The starting design was a helical minibinder of 76 residues, modelled against a sequence from bacterial excinuclease ABC subunit C.

Target: MLDKNEARREYKNTLQPMGVYCLTNSKNGKMFIGSSMNVNNIFNRISFQLKLGSYTNEDVQKDYNLLGEAAFSFKVLDYLKPVDELGYDYKADLQVLEELWLEKLQPYGKSGYNTKNK

Starting design: SRSERVSERMRRIVRNYLRMIRAALKALRARGASPEEIEEAIRRALISAREDLERVGGNPDLIDRIIDIIRARRLQ

Predicted starting complex, target first:
Amino acid sequence: MLDKNEARREYKNTLQPMGVYCLTNSKNGKMFIGSSMNVNNIFNRISFQLKLGSYTNEDVQKDYNLLGEAAFSFKVLDYLKPVDELGYDYKADLQVLEELWLEKLQPYGKSGYNTKNK
Amino acid sequence: SRSERVSERMRRIVRNYLRMIRAALKALRARGASPEEIEEAIRRALISAREDLERVGGNPDLIDRIIDIIRARRLQ
């Protein structure tokens, strides 16, 4: 039976690296910034959706169809460390961190694929 | 939810400090302030920002990330 400290360590050991990522089109320099609870797997998931023609960002999908997979690269911009608290909601934290990166890099219009939030 | 409200408050604090820091730096540079004066103004602003963020609560690592990003931004 796990005590409270062991339960916290076990919970943290099951978490995948989380953070903010950037998908870049090397042909036009456009960026797409997002966040994920699992940055190790997000590129494979996006790549799979793009190959199927079903990725939710239509402008990224369009450029992928035109330019091919080799035009795109993936990079993790920042990681967020977990806390010693069971049941903590990291999605809200990731939204704050993502907003900071969006404000810093401004991936809108000619510079990117993100849409400004209302 | 409580997490969403905390997140909204943090975002508001960050936006307000970024706006204030940009305005302060513009004014200081226009007056010919030394690099040391500019560094001190940024340091004081970041101390205040951290205090406000900590008062809201939440993930200490997120607060550290916020402060680091704001600090790095002033160098650009």

The binder laid helices 1 and 3 against a target helix. At the centre, binder residues V14, L62, I66 and I69 covered a hydrophobic patch that included the target's V96, L97, L100 and W101. Around it, the binder's arginines met target acids: R11 and R15 paired with E99, R22 with E103, and R65 with D78. Every structure and binding outcome described here is a computer prediction, with no measurement behind it.

## Step 1: P60Y

Binder residue P60, at the start of helix 3, only grazed the target's V83. Substituting tyrosine gave a poorer predicted binder than the starting design. The ring found no lasting partner, and the neighbouring N59 lost its hydrogen bond to the backbone of target K81. Proline's rigidity may have helped position the adjoining loop.

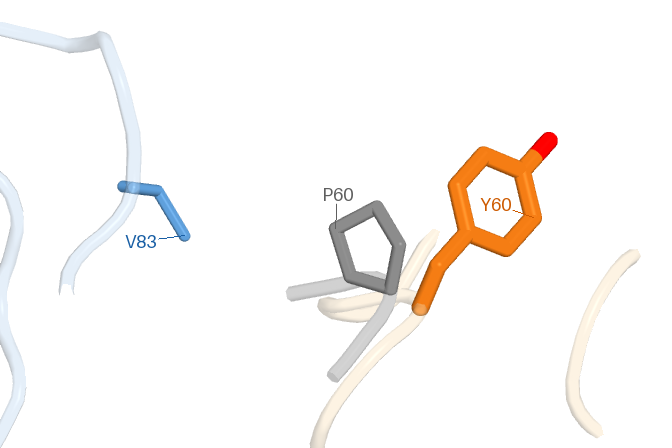
P60Y beside target V83, with the old side chain in gray, the new one in orange and the target in blue. In every panel, a dashed line is a polar contact in that particular model; the text follows the consensus of the predictions, so the two can differ.

## Step 2: N59G

N59G removed the side chain of a binder loop residue that hydrogen-bonded to the target's D93, Y88 and K81 backbone and rested against V83 and Y88. Predicted binding was far weaker. The variant could not be placed reliably on the target, perhaps because glycine both gave up polar contacts and loosened the loop.

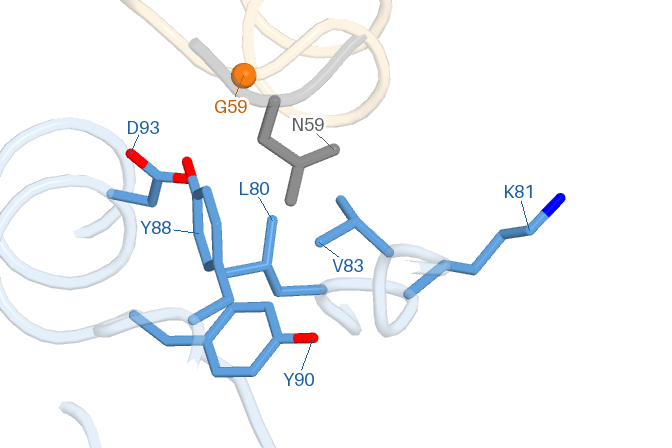
N59G among target L80, K81, V83, Y88, Y90 and D93.

## Step 3: D61E/L62A

In binder helix 3, D61 touched target K81 and hydrogen-bonded to its backbone, while L62 nestled among target L80, D93, V96 and L97. The D61E/L62A pair was expected to hurt. The binder sat differently, with A62 making no stable contact and E61 near the like charge of target E85. Lost packing, repulsion or both could have been responsible.

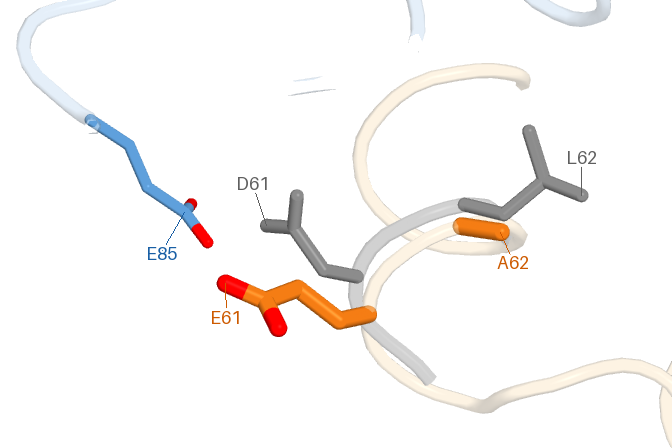
D61E/L62A near target E85, with the old binder laid onto the new pose.

## Step 4: S3G

S3, early in binder helix 1, lay against target D89. With glycine there, predicted binding was essentially unchanged, and the starting design remained the running best. G3 merely brushed target D89 and A92, suggesting that the serine's packing had contributed little.

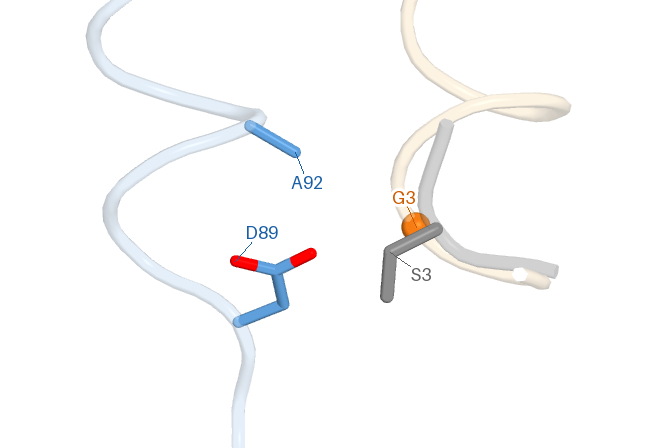
S3G beside target D89 and A92.

## Step 5: L62F

L62F put an aromatic ring where the binder's leucine had fitted among target L80, D93, V96 and L97. The variant was a much poorer predicted binder, and no dependable pose emerged. Since phenylalanine is also hydrophobic, the likely problem was its larger, flatter shape.

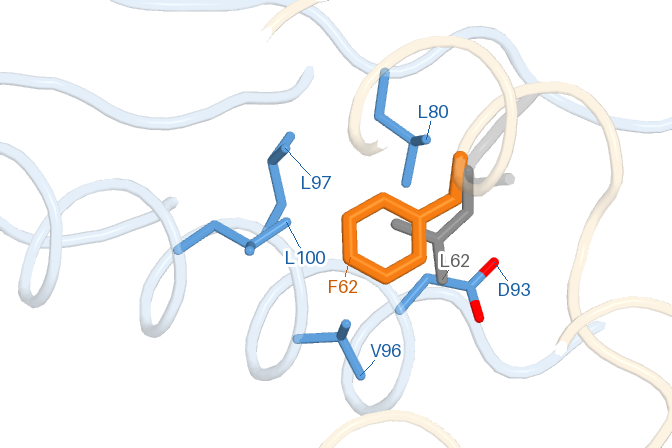
L62F laid onto the earlier pose, with target L80, D93, V96, L97 and L100.

## Step 6: V14L/L62Y

This step enlarged both binder V14, which touched target L100, and L62, which lay against target V96 and L97. Together the substitutions were expected to hurt severely. Again the binder had no well-defined placement. The result with phenylalanine made the tyrosine a plausible cause, although a contribution from V14L could not be excluded.

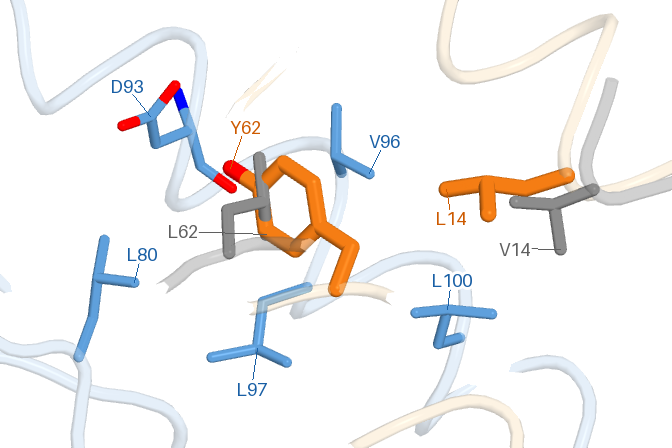
V14L/L62Y laid onto the earlier pose, with target L80, D93, V96, L97 and L100.

## Step 7: R11M/V14I

In binder helix 1, R11 lay along target V96 and E99 and formed a salt bridge with the latter, while V14 met target L100. Predicted binding was weaker with R11M/V14I. Both new side chains kept the packing, but methionine could not form the salt bridge, and binder N59 lost contacts with target K81, V83 and Y88. The cost may therefore have been partly local and partly in the loop.

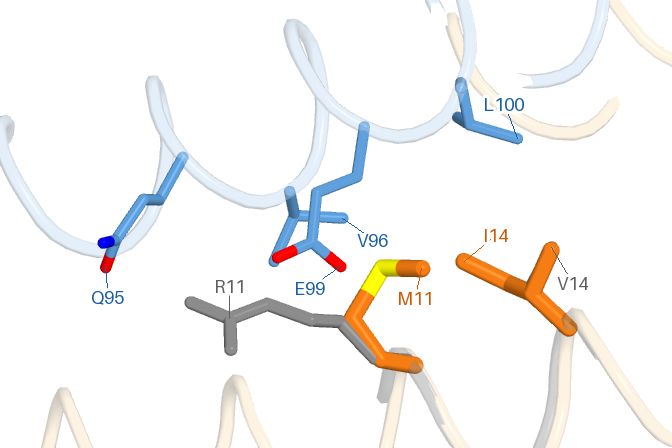
R11M/V14I against target Q95, V96, E99 and L100.

## Step 8: S7N/L62D

Binder S7 touched target A92 and hydrogen-bonded to its backbone, and L62 sat where the hydrophobic patch met target D93. Changing them to asparagine and aspartate produced a far poorer predicted binder. It adopted another pose, in which neither new residue held a contact. A carboxylate was probably ill suited to a nonpolar site beside an acid, though S7N may have added to the loss.

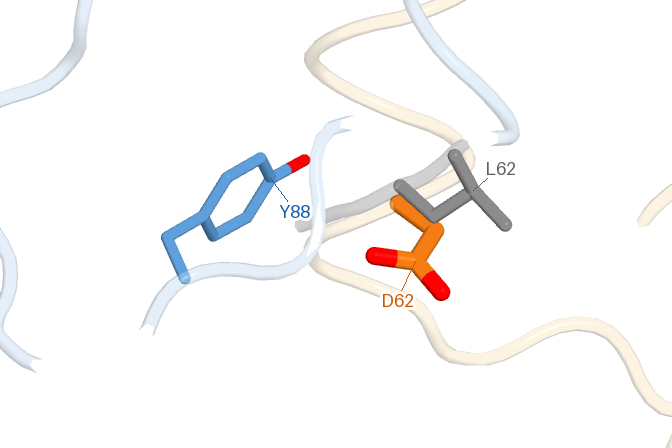
L62D with target Y88, the old binder laid onto the new pose.

## Step 9: N59R

The starting design was still the running best when arginine replaced N59, the loop residue touching target K81, V83, Y88 and D93. The substitution was expected to help, and it was carried forward.

R59 kept the contacts with the K81 backbone and V83 and now formed a salt bridge with D93. Offering that acid a positive partner in place of a neutral amide likely explained the gain. Elsewhere, binder S3 gained a hydrogen bond to target D89, and binder M10 and R11 met target V96 and Q95, respectively. In exchange, R11 lost its salt bridge and binder D61 let go of K81.

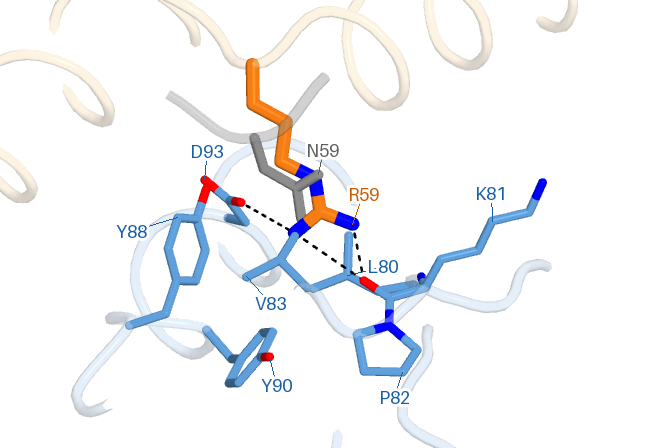
N59R among target L80, K81, P82, V83, Y88, Y90 and D93.

## Step 10: V14I

In the new running best, binder V14 still touched target L100. V14I left predicted binding about the same and was not kept. Isoleucine met the same leucine, and binder R15 gained packing against target E103. The extra carbon seemed tolerated, which pointed to R11M as the liability in step 7, albeit on a different background.

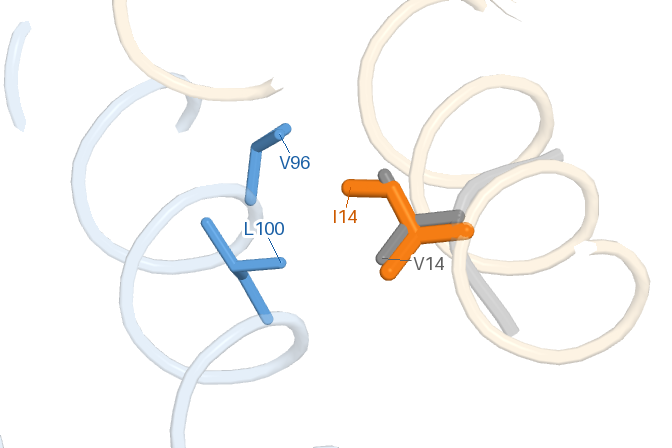
V14I beside target V96 and L100.

## Step 11: R15Y/L18E

Further along binder helix 1, R15 formed a salt bridge with target E99, and L18 leaned on target E103. R15Y/L18E made predicted binding much weaker. Y15 had no persistent partner, E18 only skimmed target L100, and binder M10 and V14 came away from the hydrophobic patch, although R11 regained its salt bridge. Removing a positive charge while adding a negative one probably suited this acidic surface badly.

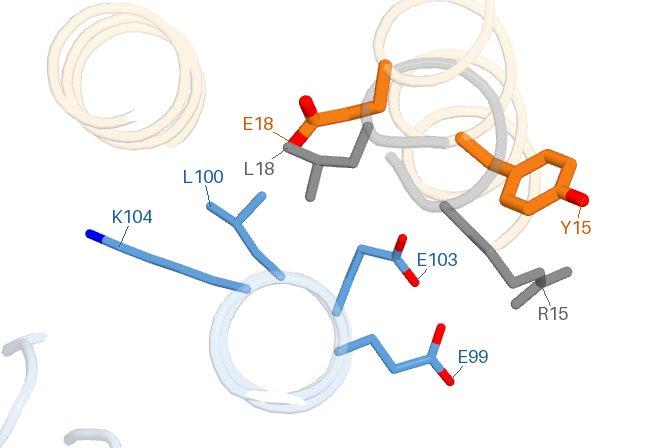
R15Y/L18E facing target E99, L100, E103 and K104.

## Step 12: R15Y/I70M

Tyrosine again replaced the binder arginine paired with target E99, this time alongside methionine at I70, a helix 3 residue resting on target L100. The result was a poorer predicted binder. Y15 lay against target E103, but binder R19 lost its salt bridge to that residue, and M70 scarcely reached L100. Either reduced charge pairing or looser packing might account for the decline.

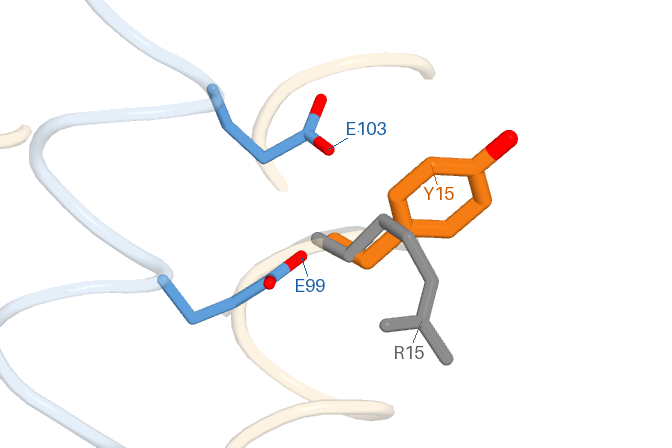
R15Y beside target E99 and E103.

## Step 13: M10D/L62R

M10D/L62R placed charges at binder positions that both touched target V96, with L62 also touching target D93. The pair was expected to hurt badly. The pose shifted, D10 made no lasting contact, and binder S3 and S7 lost their hydrogen bonds to the target. R62 did form a salt bridge with D93, as did binder R65, but these apparently could not replace nonpolar cover over V96.

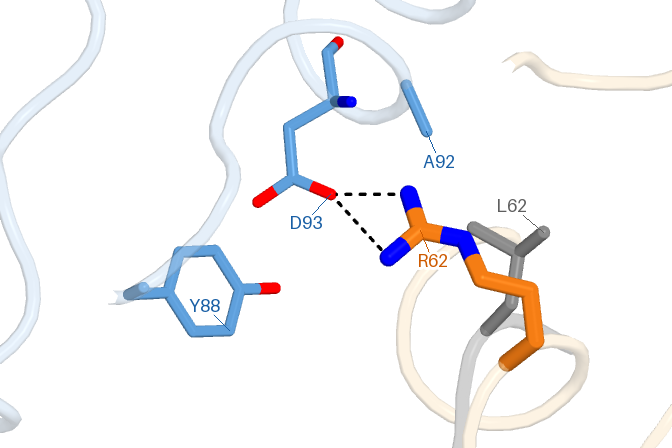
L62R with target Y88, A92 and D93, the old binder laid onto the new pose.

## Step 14: M20R/R65Q

Binder M20, in helix 1, had no regular target contact, whereas R65, in helix 3, lay against target D78 and formed a salt bridge with it. Predicted binding was stronger with M20R/R65Q, and this variant became the running best.

Q65 hydrogen-bonded to target D78 and the Y79 backbone and packed against L97. Binder L62 also regained L97, R11 hydrogen-bonded to target Q95, and R59 traded its bond to the K81 backbone for one to Y88. The shorter glutamine, able both to donate and to accept hydrogen bonds, plausibly fitted the target strand more closely. R20 stayed off the interface, but its charge may have favored an acidic partner, so neither substitution could take sole credit.

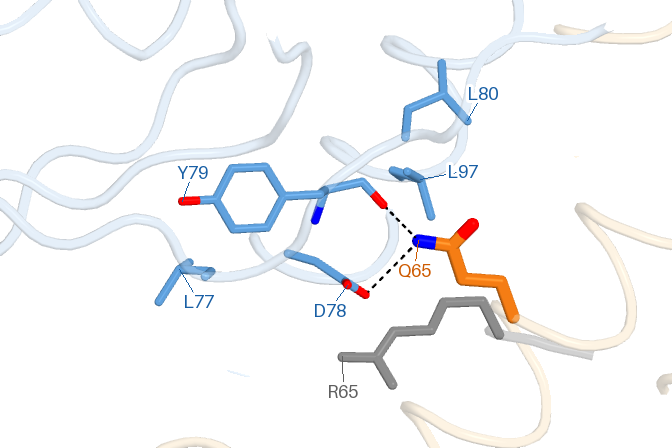
R65Q among target L77, D78, Y79, L80 and L97.

## Step 15: R59I

Binder R59 now touched target V83, hydrogen-bonded to Y88 and paired with D93. With isoleucine in its place, the design was a much poorer predicted binder. I59 retained only packing against Y88, and binder S3 and R11 lost their hydrogen bonds to target D89 and Q95. Taken with the glycine result, this suggested that the position needed a polar group able to reach D93.

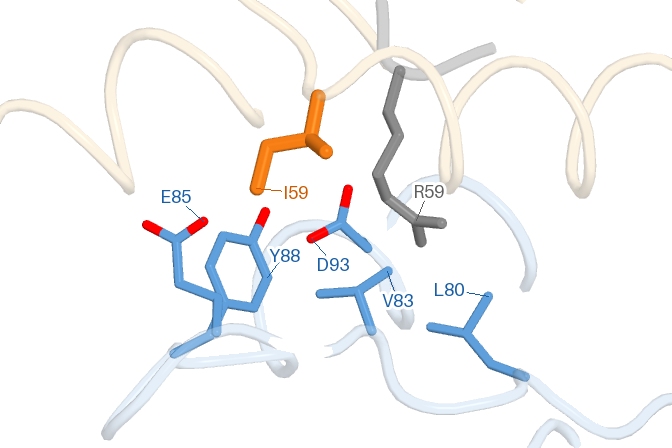
R59I among target L80, V83, E85, Y88 and D93.

## Step 16: R15E

R15E reversed the charge of the binder residue that formed a salt bridge with target E99. Predicted binding became far weaker. E15 sat close to target E99 and E103, and binder R19 lost its packing against E103. Repulsion among the carboxylates was the likely cause, consistent with the losses in both variants containing R15Y.

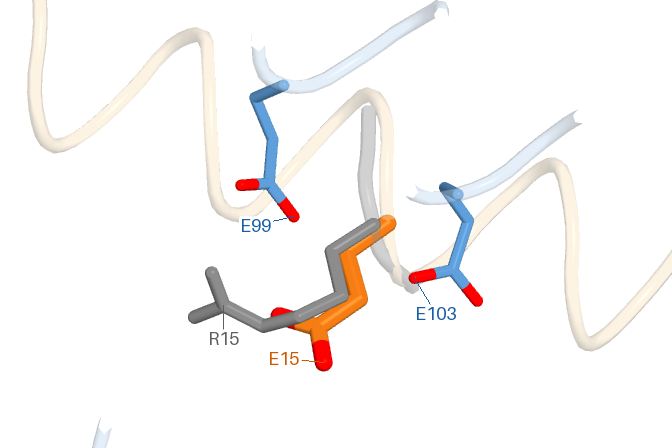
R15E facing target E99 and E103.

## What the target wants

The best design overall came from step 14 and carried M20R/N59R/R65Q. It was a far better predicted binder than the start, with a confidently modelled interface.

Final design: SRSERVSERMRRIVRNYLRRIRAALKALRARGASPEEIEEAIRRALISAREDLERVGGRPDLIDQIIDIIRARRLQ

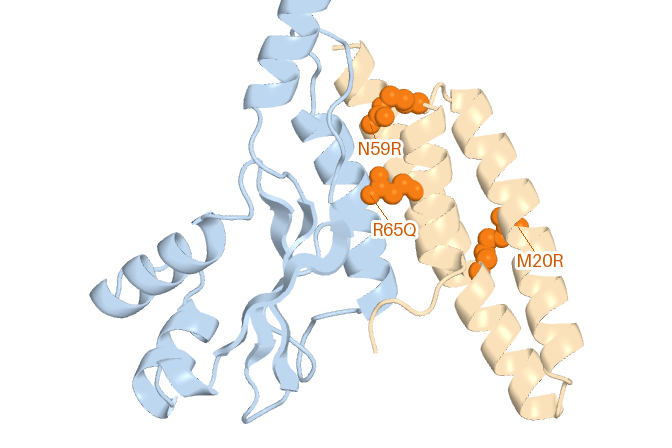
The final complex, with the target in pale blue, the binder in pale orange and the side chains changed by M20R/N59R/R65Q as orange spheres.

The predictions favor aliphatic side chains over the target's V96, L97 and L100, supplied here by binder M10, V14, L18, L62, I66, I69 and I70. Position 14 accepted valine or isoleucine. Position 62 appeared to need leucine, since every variant with a small, aromatic or charged replacement fared worse, though only phenylalanine was tried alone.

Around that core, the predictions favor partners for the target's acids: arginine at binder position 59 for D93, and at 15, 19 and 22 for E99 and E103, with R11 retained alongside Q95. At position 65, glutamine, introduced together with R20, suited target D78 and the adjacent backbone. They disfavor glycine or isoleucine at binder position 59, tyrosine in place of P60, charges in the hydrophobic core, and acidic side chains facing target E99 and E103.